A phenylalanine set in a loop is the most distinctive residue of the site on this target, a cupin type-2 domain-containing protein from Actinomycetota.

Target sequence: MLAIVPFTHRNLKEDLEDVGSRFDGAPDLEFRLATAALELERSGLGYQRVPPGCRFPYGHTHKTQEEVYVVLRGSGRMKLDDEIVELREWDAVRVPPGTWRGYEAGPEGLEIIVIGAPNLGDAPREDVEGRRDWWADT

Starting binder, 70 residues in three helices: SDEELDRKFQEGWDEMMDEGEKLIKEHNLSKAKSALFELAQIPLFFAFHSRPGIDYKEMMETVLDQFLNR

The predicted pose of the binder on its target:
Amino acid sequence: MLAIVPFTHRNLKEDLEDVGSRFDGAPDLEFRLATAALELERSGLGYQRVPPGCRFPYGHTHKTQEEVYVVLRGSGRMKLDDEIVELREWDAVRVPPGTWRGYEAGPEGLEIIVIGAPNLGDAPREDVEGRRDWWADT
Amino acid sequence: SDEELDRKFQEGWDEMMDEGEKLIKEHNLSKAKSALFELAQIPLFFAFHSRPGIDYKEMMETVLDQFLNR
Repeated sequence: MLAIVPFTHRNLKEDLEDVGSRFDGAPDLEFRLATAALELERSGLGYQRVPPGCRFPYGHTHKTQEEVYVVLRGSGRMKLDDEIVELREWDAVRVPPGTWRGYEAGPEGLEIIVIGAPNLGDAPREDVEGRRDWWADT
Repeated sequence: SDEELDRKFQEGWDEMMDEGEKLIKEHNLSKAKSALFELAQIPLFFAFHSRPGIDYKEMMETVLDQFLNR
């Protein structure tokens, strides 16, 4: 008997809603959450478009989850702990557990894919920590 | 004060997670789907928490719609 291995094929821009568009007061950030739409079981995937000059004001860290950021278009900066990394098209950044990160778009904006692992046994609520004023020392 | 801002940040985080947990229970999501739903909350929080007028119930319902194909 041949097992039929299901697959899921989606266009991230055409087949997914920009969830940011549903919130009053936040029309300038685009978020598309691919995890559920692709029926992922062992990884997470998201798309973000950050308009020119916009930045995430918070930094955050994951205690157990590794994430990878891939720059699709544009430019920006990522502050990783105390270090600034310039981002350009097709850069990939692995962020291990425990590393604090926050990012901003450059003059052309920034489009990224974020790839993550599902929670490795810890509740997601306890896995993530946030920090205000991420850019204050830059 | 810094303490007041930290409290406000934590209150927003807790409210968002509480609304998500209510929806998980109301819709009887599996453990696997619940974990992925909660992970989807994180980028939305850090992107939109500081914006005026954020309604965490609405935010979590929007995320849930993605998981229910609605």

All structures and changes in binding described here come from computation, and none has been checked by experiment. Each variant is built on, and compared with, the best design so far, called the incumbent.

## Positions 5, 49 and 58

What do L5Y, H49F and E58Q do to the starting binder? Together they are predicted to be neutral. They add aromatic surface and remove a charge, but neither design settles into a reliable position on the target. The start remains the incumbent.

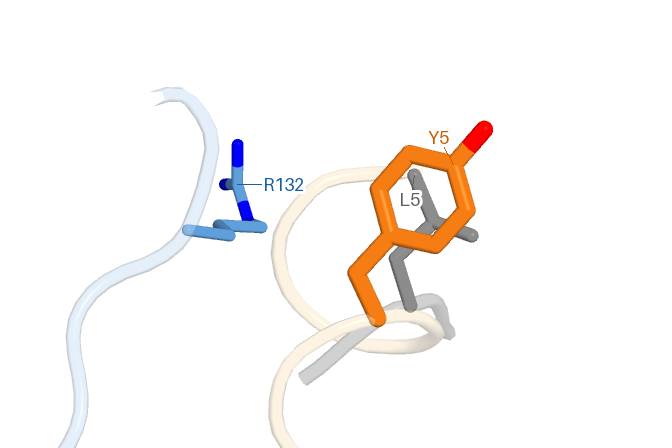
L5Y near target R132, with the old side chain gray, the new one orange and target residues blue. The close-ups each come from a single predicted structure, whose polar contacts are dashed; the discussion ignores those that don't recur across predictions.

## Positions 46, 51 and 65

How does the binder fare with F46I, R51L and D65R? No change in binding is expected. Trading a ring for a branched side chain and rearranging charges leaves the placement just as uncertain, so the swaps are dropped.

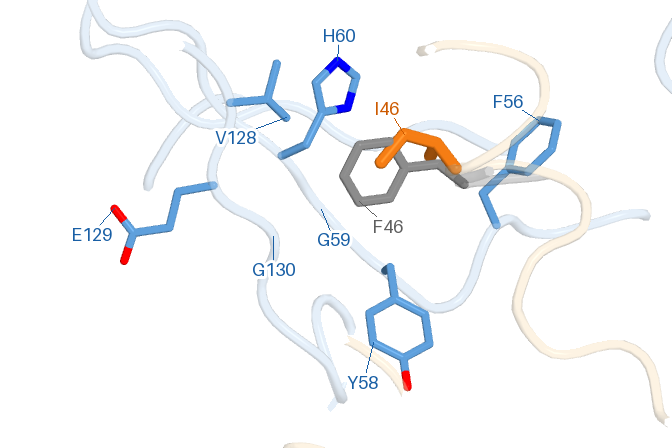
F46I with target residues including Y58, H60 and V128.

## Positions 21, 42 and 51

What about E21P in the first helix, I42V in the second and R51T in the following loop? This set is predicted to be neutral and is not kept. Proline usually disturbs a helix, but there is no dependable interface yet on which to see an effect.

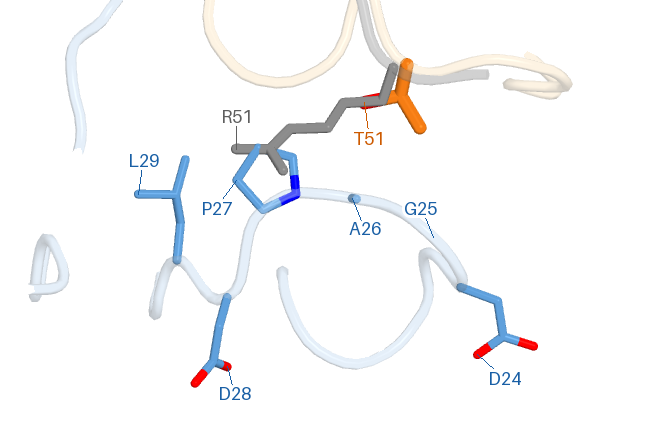
R51T beside the target loop from D24 to L29.

## Position 59

Does M59L, in the third helix, make a difference? The variant is expected to bind about as well as the incumbent. The leucine is modelled against target F23, whereas the methionine had no reliable placement, but this brings no clear gain and M59 stays.

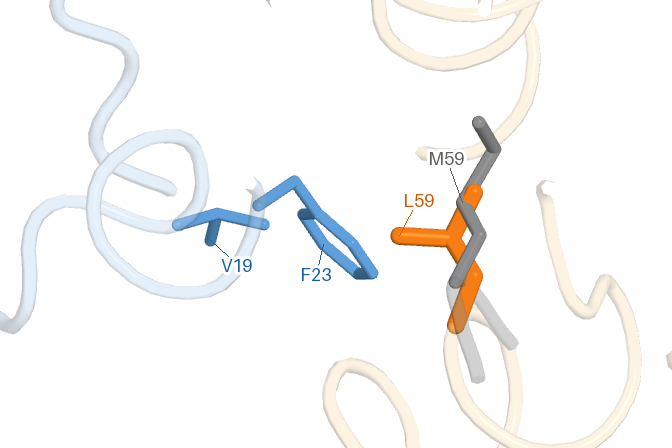
M59L with target V19 and F23.

## Position 6

What follows from D6Y in the first helix? The swap is expected to hurt and is discarded. An acid becomes a bulky aromatic, but with neither design docked convincingly, contacts cannot explain the decline.

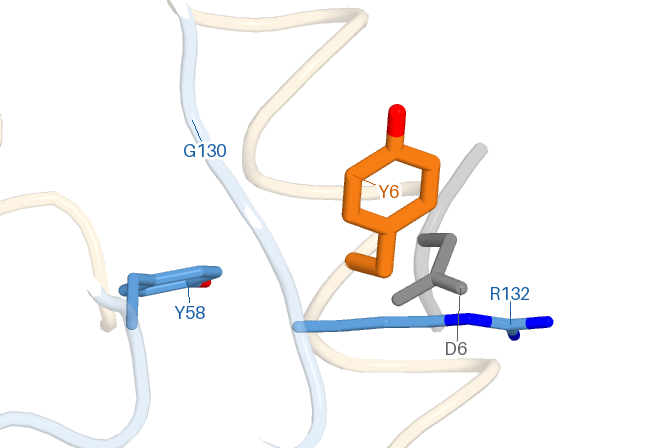
D6Y near target Y58, G130 and R132, with the old binder laid onto the new pose.

## Positions 17, 48 and 67

How do M17E, F48G and F67L play out? The result is expected to be a weaker binder, so the start stands. Each helix gives up some hydrophobic surface, which may matter, though both placements are too uncertain to tell.

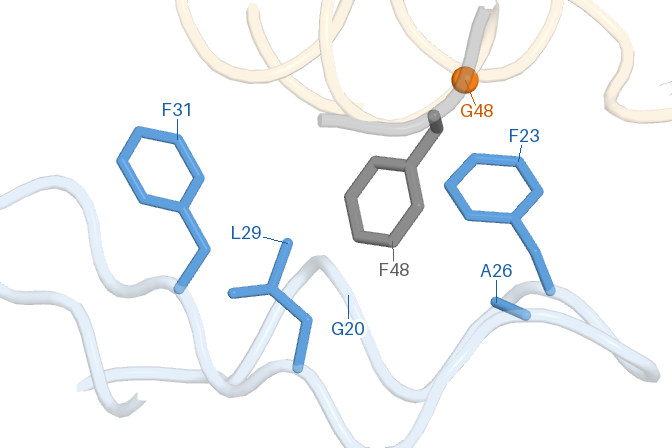
F48G with target residues including F23, L29 and F31.

## Positions 39, 40 and 43

What happens when the second helix takes L39I, A40D and P43S? This variant is expected to be a far stronger binder and becomes the incumbent. A defined complex now appears. Binder I39 rests against target G44, A117 and P118, binder D40 touches target L33 and hydrogen-bonds to T35, and binder S43 meets target F31.

Removing proline may let the helix form more regularly, while isoleucine offers a nonpolar fit and aspartate accepts a hydrogen bond. Since the swaps arrive together, none can take the credit alone.

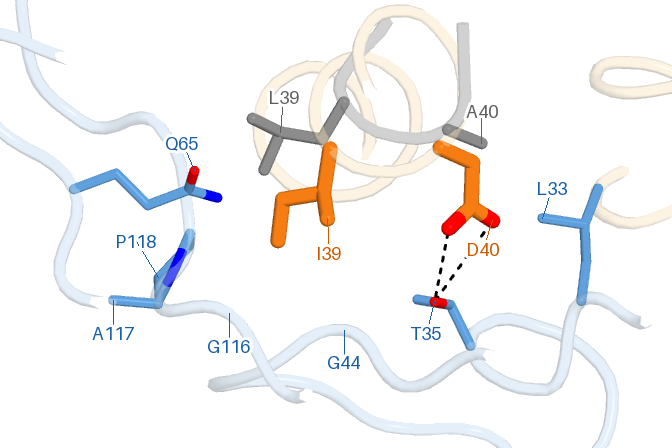
L39I and A40D with target residues including L33, T35, A117 and P118.

## Position 48

Does F48Y matter in the second helix? It is predicted to be neutral, and F48 stays. Both rings lie against target G20, F23, L29 and F31, and tyrosine adds a hydrogen bond to the L29 backbone. Binder T62 and Q66 also gain contacts with target F23 and L33, respectively. The shared ring probably does the main work, with the new bond perhaps only repaying the hydroxyl's loss of water.

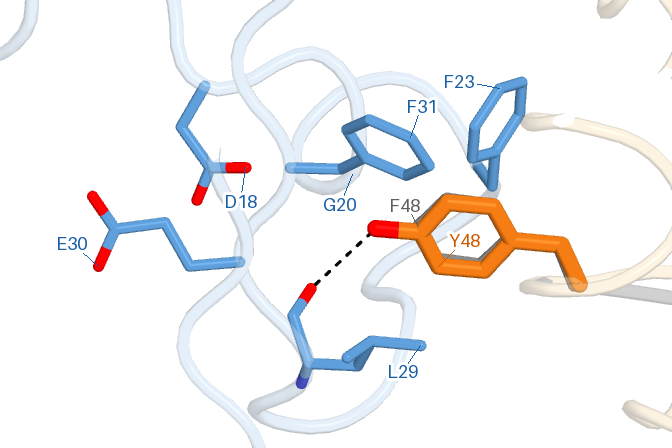
F48Y with target residues including G20, F23, L29 and F31.

## Positions 2, 21 and 52

What comes of D2S, E21R and P52K? They are predicted to be strongly deleterious and are rejected. In the incumbent, binder D2 forms a salt bridge with target R132, binder E21 forms one with target R125, and binder P52 only grazes target D24. The variant has no reliable placement. Removing acids and bringing a positive charge toward R125 is a plausible cause.

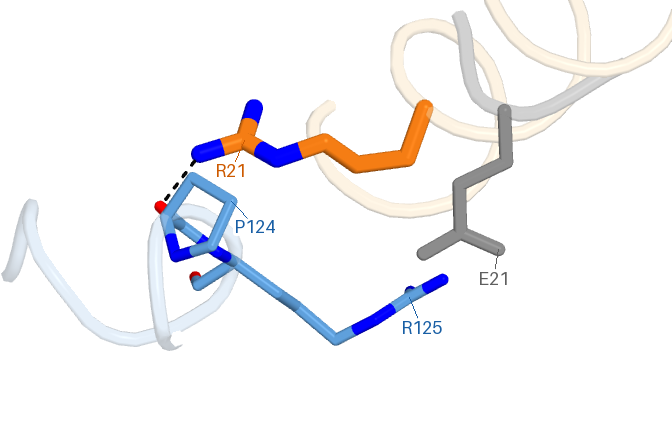
E21R with target P124 and R125.

## Positions 17, 35 and 48

Where do M17R, A35V and F48Q lead? A much weaker binder is expected, and the incumbent holds. Binder M17 had lain against target P124 and R125, binder A35 against target N119 with a backbone hydrogen bond, and binder F48 in the patch around target F23. The defined complex disappears. Polar replacements for nonpolar contacts could explain this, as could crowding by valine.

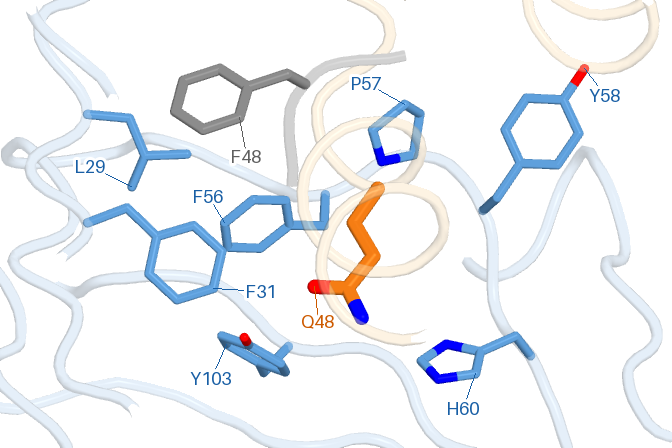
F48Q near target L29, F31 and Y58, with the variant laid onto the earlier design's pose.

## Position 18

What is the effect of D18Y in the first helix? The swap is predicted to be deleterious and is not adopted. The aspartate forms a salt bridge with target R125, while tyrosine finds no lasting partner. New contacts from binder R51 to target G25 and binder Q66 to target L33 apparently fail to make up for the lost charge pair.

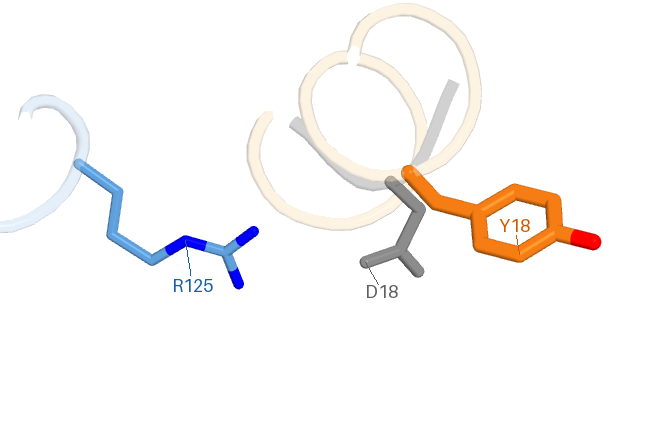
D18Y with target R125.

## Position 58

How does E58L in the third helix compare? It is expected to help, and the variant becomes the incumbent. Both side chains lie against target F23, but leucine offers the ring a nonpolar surface without bringing a charge alongside it. Binder R51 also gains hydrogen bonds to the backbone of target F23 and D24 and touches G25, which may contribute. The earlier E58Q, tried with other swaps before any defined complex existed, says little about this contact.

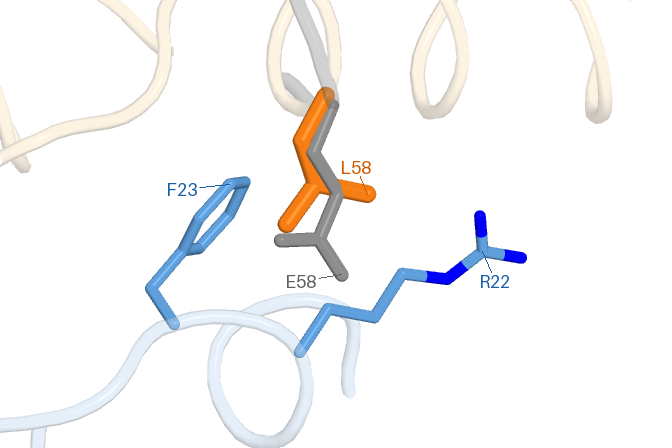
E58L with target R22 and F23.

## Positions 21, 47 and 50

What do E21A, A47N and S50G bring? They are expected to hurt badly, and none is kept. Binder E21 had paired with target R125, binder A47 had rested on target F31, and binder S50 had brushed target P57. The variant no longer docks reliably. The missing salt bridge, a polar group facing F31 and a looser loop are all possible causes.

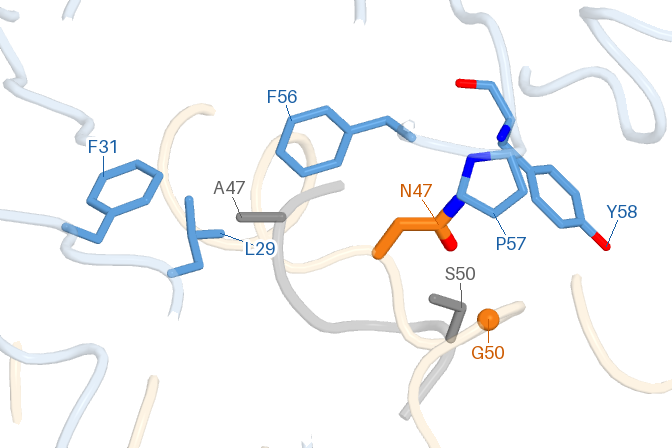
A47N and S50G near target F31 and P57, with the variant laid onto the earlier design's pose.

## Position 62

What does T62Q change in the third helix? The variant is expected to be a much weaker binder, so T62 stays. Threonine touches target V19 and R22 and hydrogen-bonds to R22, whereas glutamine keeps only the touch on R22. Binder I42 and S43 gain contacts, but binder W13 and R51 lose hydrogen bonds to the target backbone, and binder L44 leaves target F23. The longer side chain seems to disturb the fit well beyond its own position.

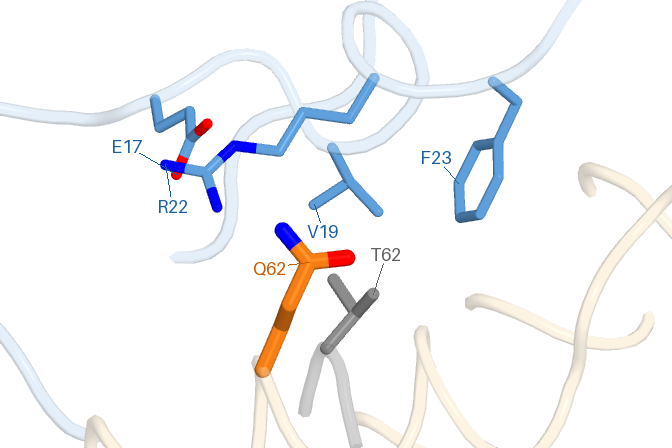
T62Q with target E17, V19, R22 and F23.

## Positions 14, 40 and 47

How do D14E, D40S and A47Q turn out? The set is predicted to be highly deleterious and is dropped. The binder docks differently, and the salt bridge from position 14 to target R125 dwindles to a faint touch. Position 40 loses target L33 and T35 and only skims other residues, while position 47 moves from target F31 to Y58. Side-chain length may matter at these spots, but the rearrangement obscures the individual effects.

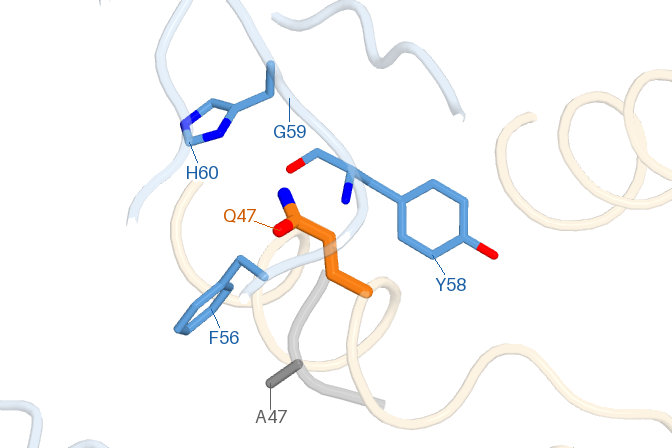
A47Q near target F56, Y58, G59 and H60, with the old binder laid onto the new pose.

## Position 21

What does E21P do by itself? It is expected to hurt severely and is rejected. The salt bridge to target R125 goes, and proline makes no steady contact. The binder shifts, with its D2 and L5 losing target R132 as its D6 comes to rest against that residue. Lost charge and helix distortion may both contribute. The neutral result for the earlier set containing E21P probably reflects having no settled interface to lose.

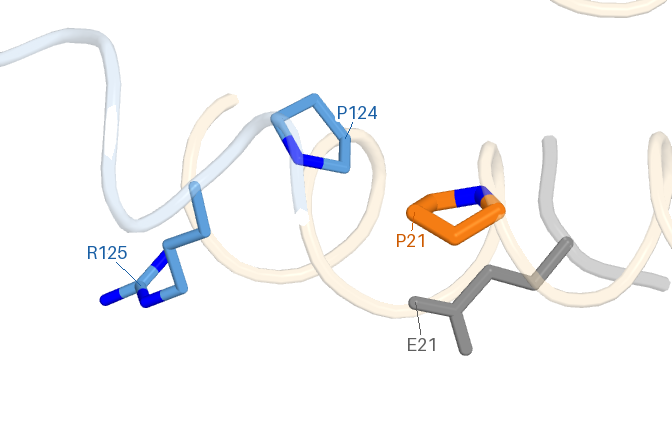
E21P with target P124 and R125.

## Positions 5, 44 and 49

What results from L5Q, L44K and H49M? A far weaker binder is expected, leaving the incumbent in place. The docking changes, and position 5 leaves target R132 to graze Y58. Position 44 abandons target F23 and F31 for H60, H62 and V128, with a hydrogen bond to H62 and a salt bridge to E67. Position 49 trades target Y58 for L29, C54, R55 and F56. Lysine probably suits the aromatic patch poorly, though it is not tested alone.

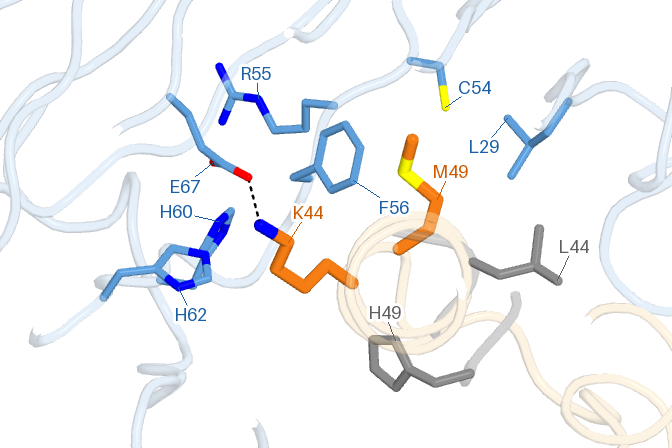
L44K and H49M near target L29, F56, H62 and E67, with the old binder laid onto the new pose.

## Position 67

How does F67L fare as a single swap? It is predicted to be strongly deleterious, so F67 remains. The phenylalanine near the end of the third helix covers target T35 and A36, while leucine hardly reaches A36. Binder L36 also loses target S43, and new contacts from binder D6 and Q66 do not compensate. The ring's reach and breadth seem to count, which fits the decline of the earlier set containing F67L.

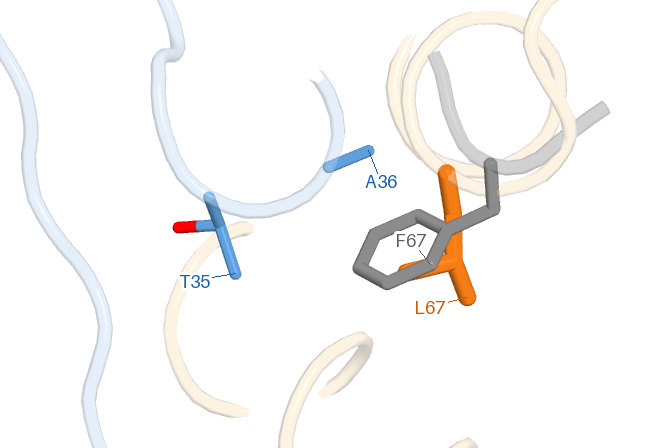
F67L with target T35 and A36.

## Positions 6, 21 and 62

What about D6Q, E21Y and T62E? Together they are expected to hurt greatly and are discarded. Binder D6 and E21 had formed salt bridges with target R132 and R125, respectively, and binder T62 had fitted against target V19 and R22. No reliable complex remains. The lost bridges may be responsible, and glutamate at position 62 may be too long, as glutamine seems to be.

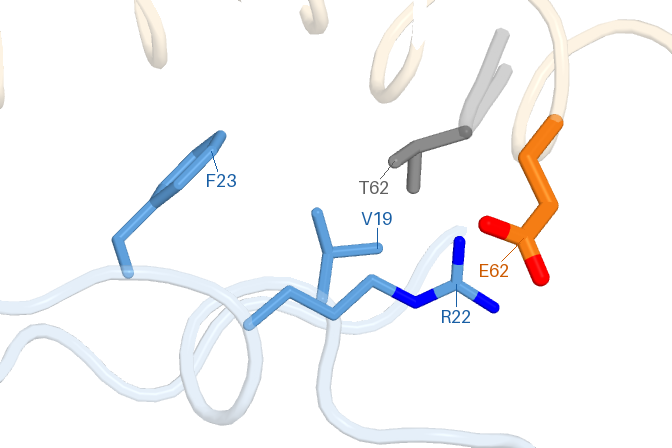
T62E with target V19, R22 and F23.

## What the target wants

The best design overall carries L39I, A40D, P43S and E58L. It is expected to be a far stronger binder than the start, and its interface is modelled with confidence.

Final sequence: SDEELDRKFQEGWDEMMDEGEKLIKEHNLSKAKSALFEIDQISLFFAFHSRPGIDYKLMMETVLDQFLNR

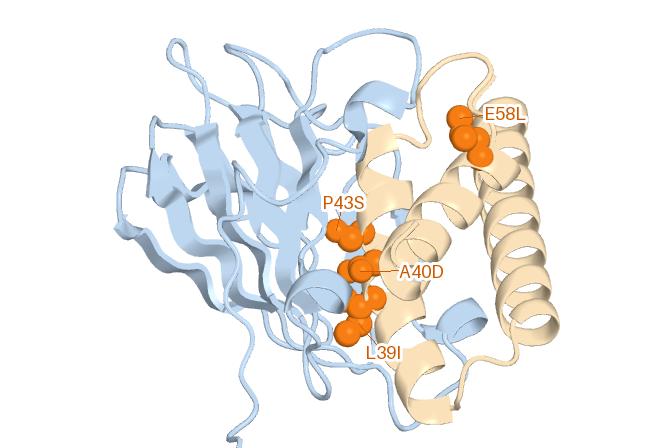
The final complex, with the target pale blue, the binder pale orange and side chains that differ from the start as orange spheres.

The predictions favor nonpolar side chains around target F23 and F31, supplied by binder L44, A47, F48, I54, L58 and M59. Position 48 accepts phenylalanine or tyrosine, and position 58 prefers leucine to glutamate. Nearby, binder R51 hydrogen-bonds to the target loop's backbone. In the second helix, I39, D40 and S43 are favored as a group.

The target's arginines are best met with acids: binder D14, D18 and E21 for R125, binder D2 and D6 for R132, and binder D65 for R22. Of these, single swaps on a docked design support D18 and E21. The third helix does best with a compact threonine at position 62, against target V19 and R22, and a phenylalanine at position 67, over target T35 and A36.

The predictions argue against stripping acids from the face that meets R125, placing proline at position 21, lengthening the side chain at 62 or shrinking the ring at 67. Charged or amide side chains facing the aromatic patch also look unfavorable, although that evidence comes mostly from combined swaps.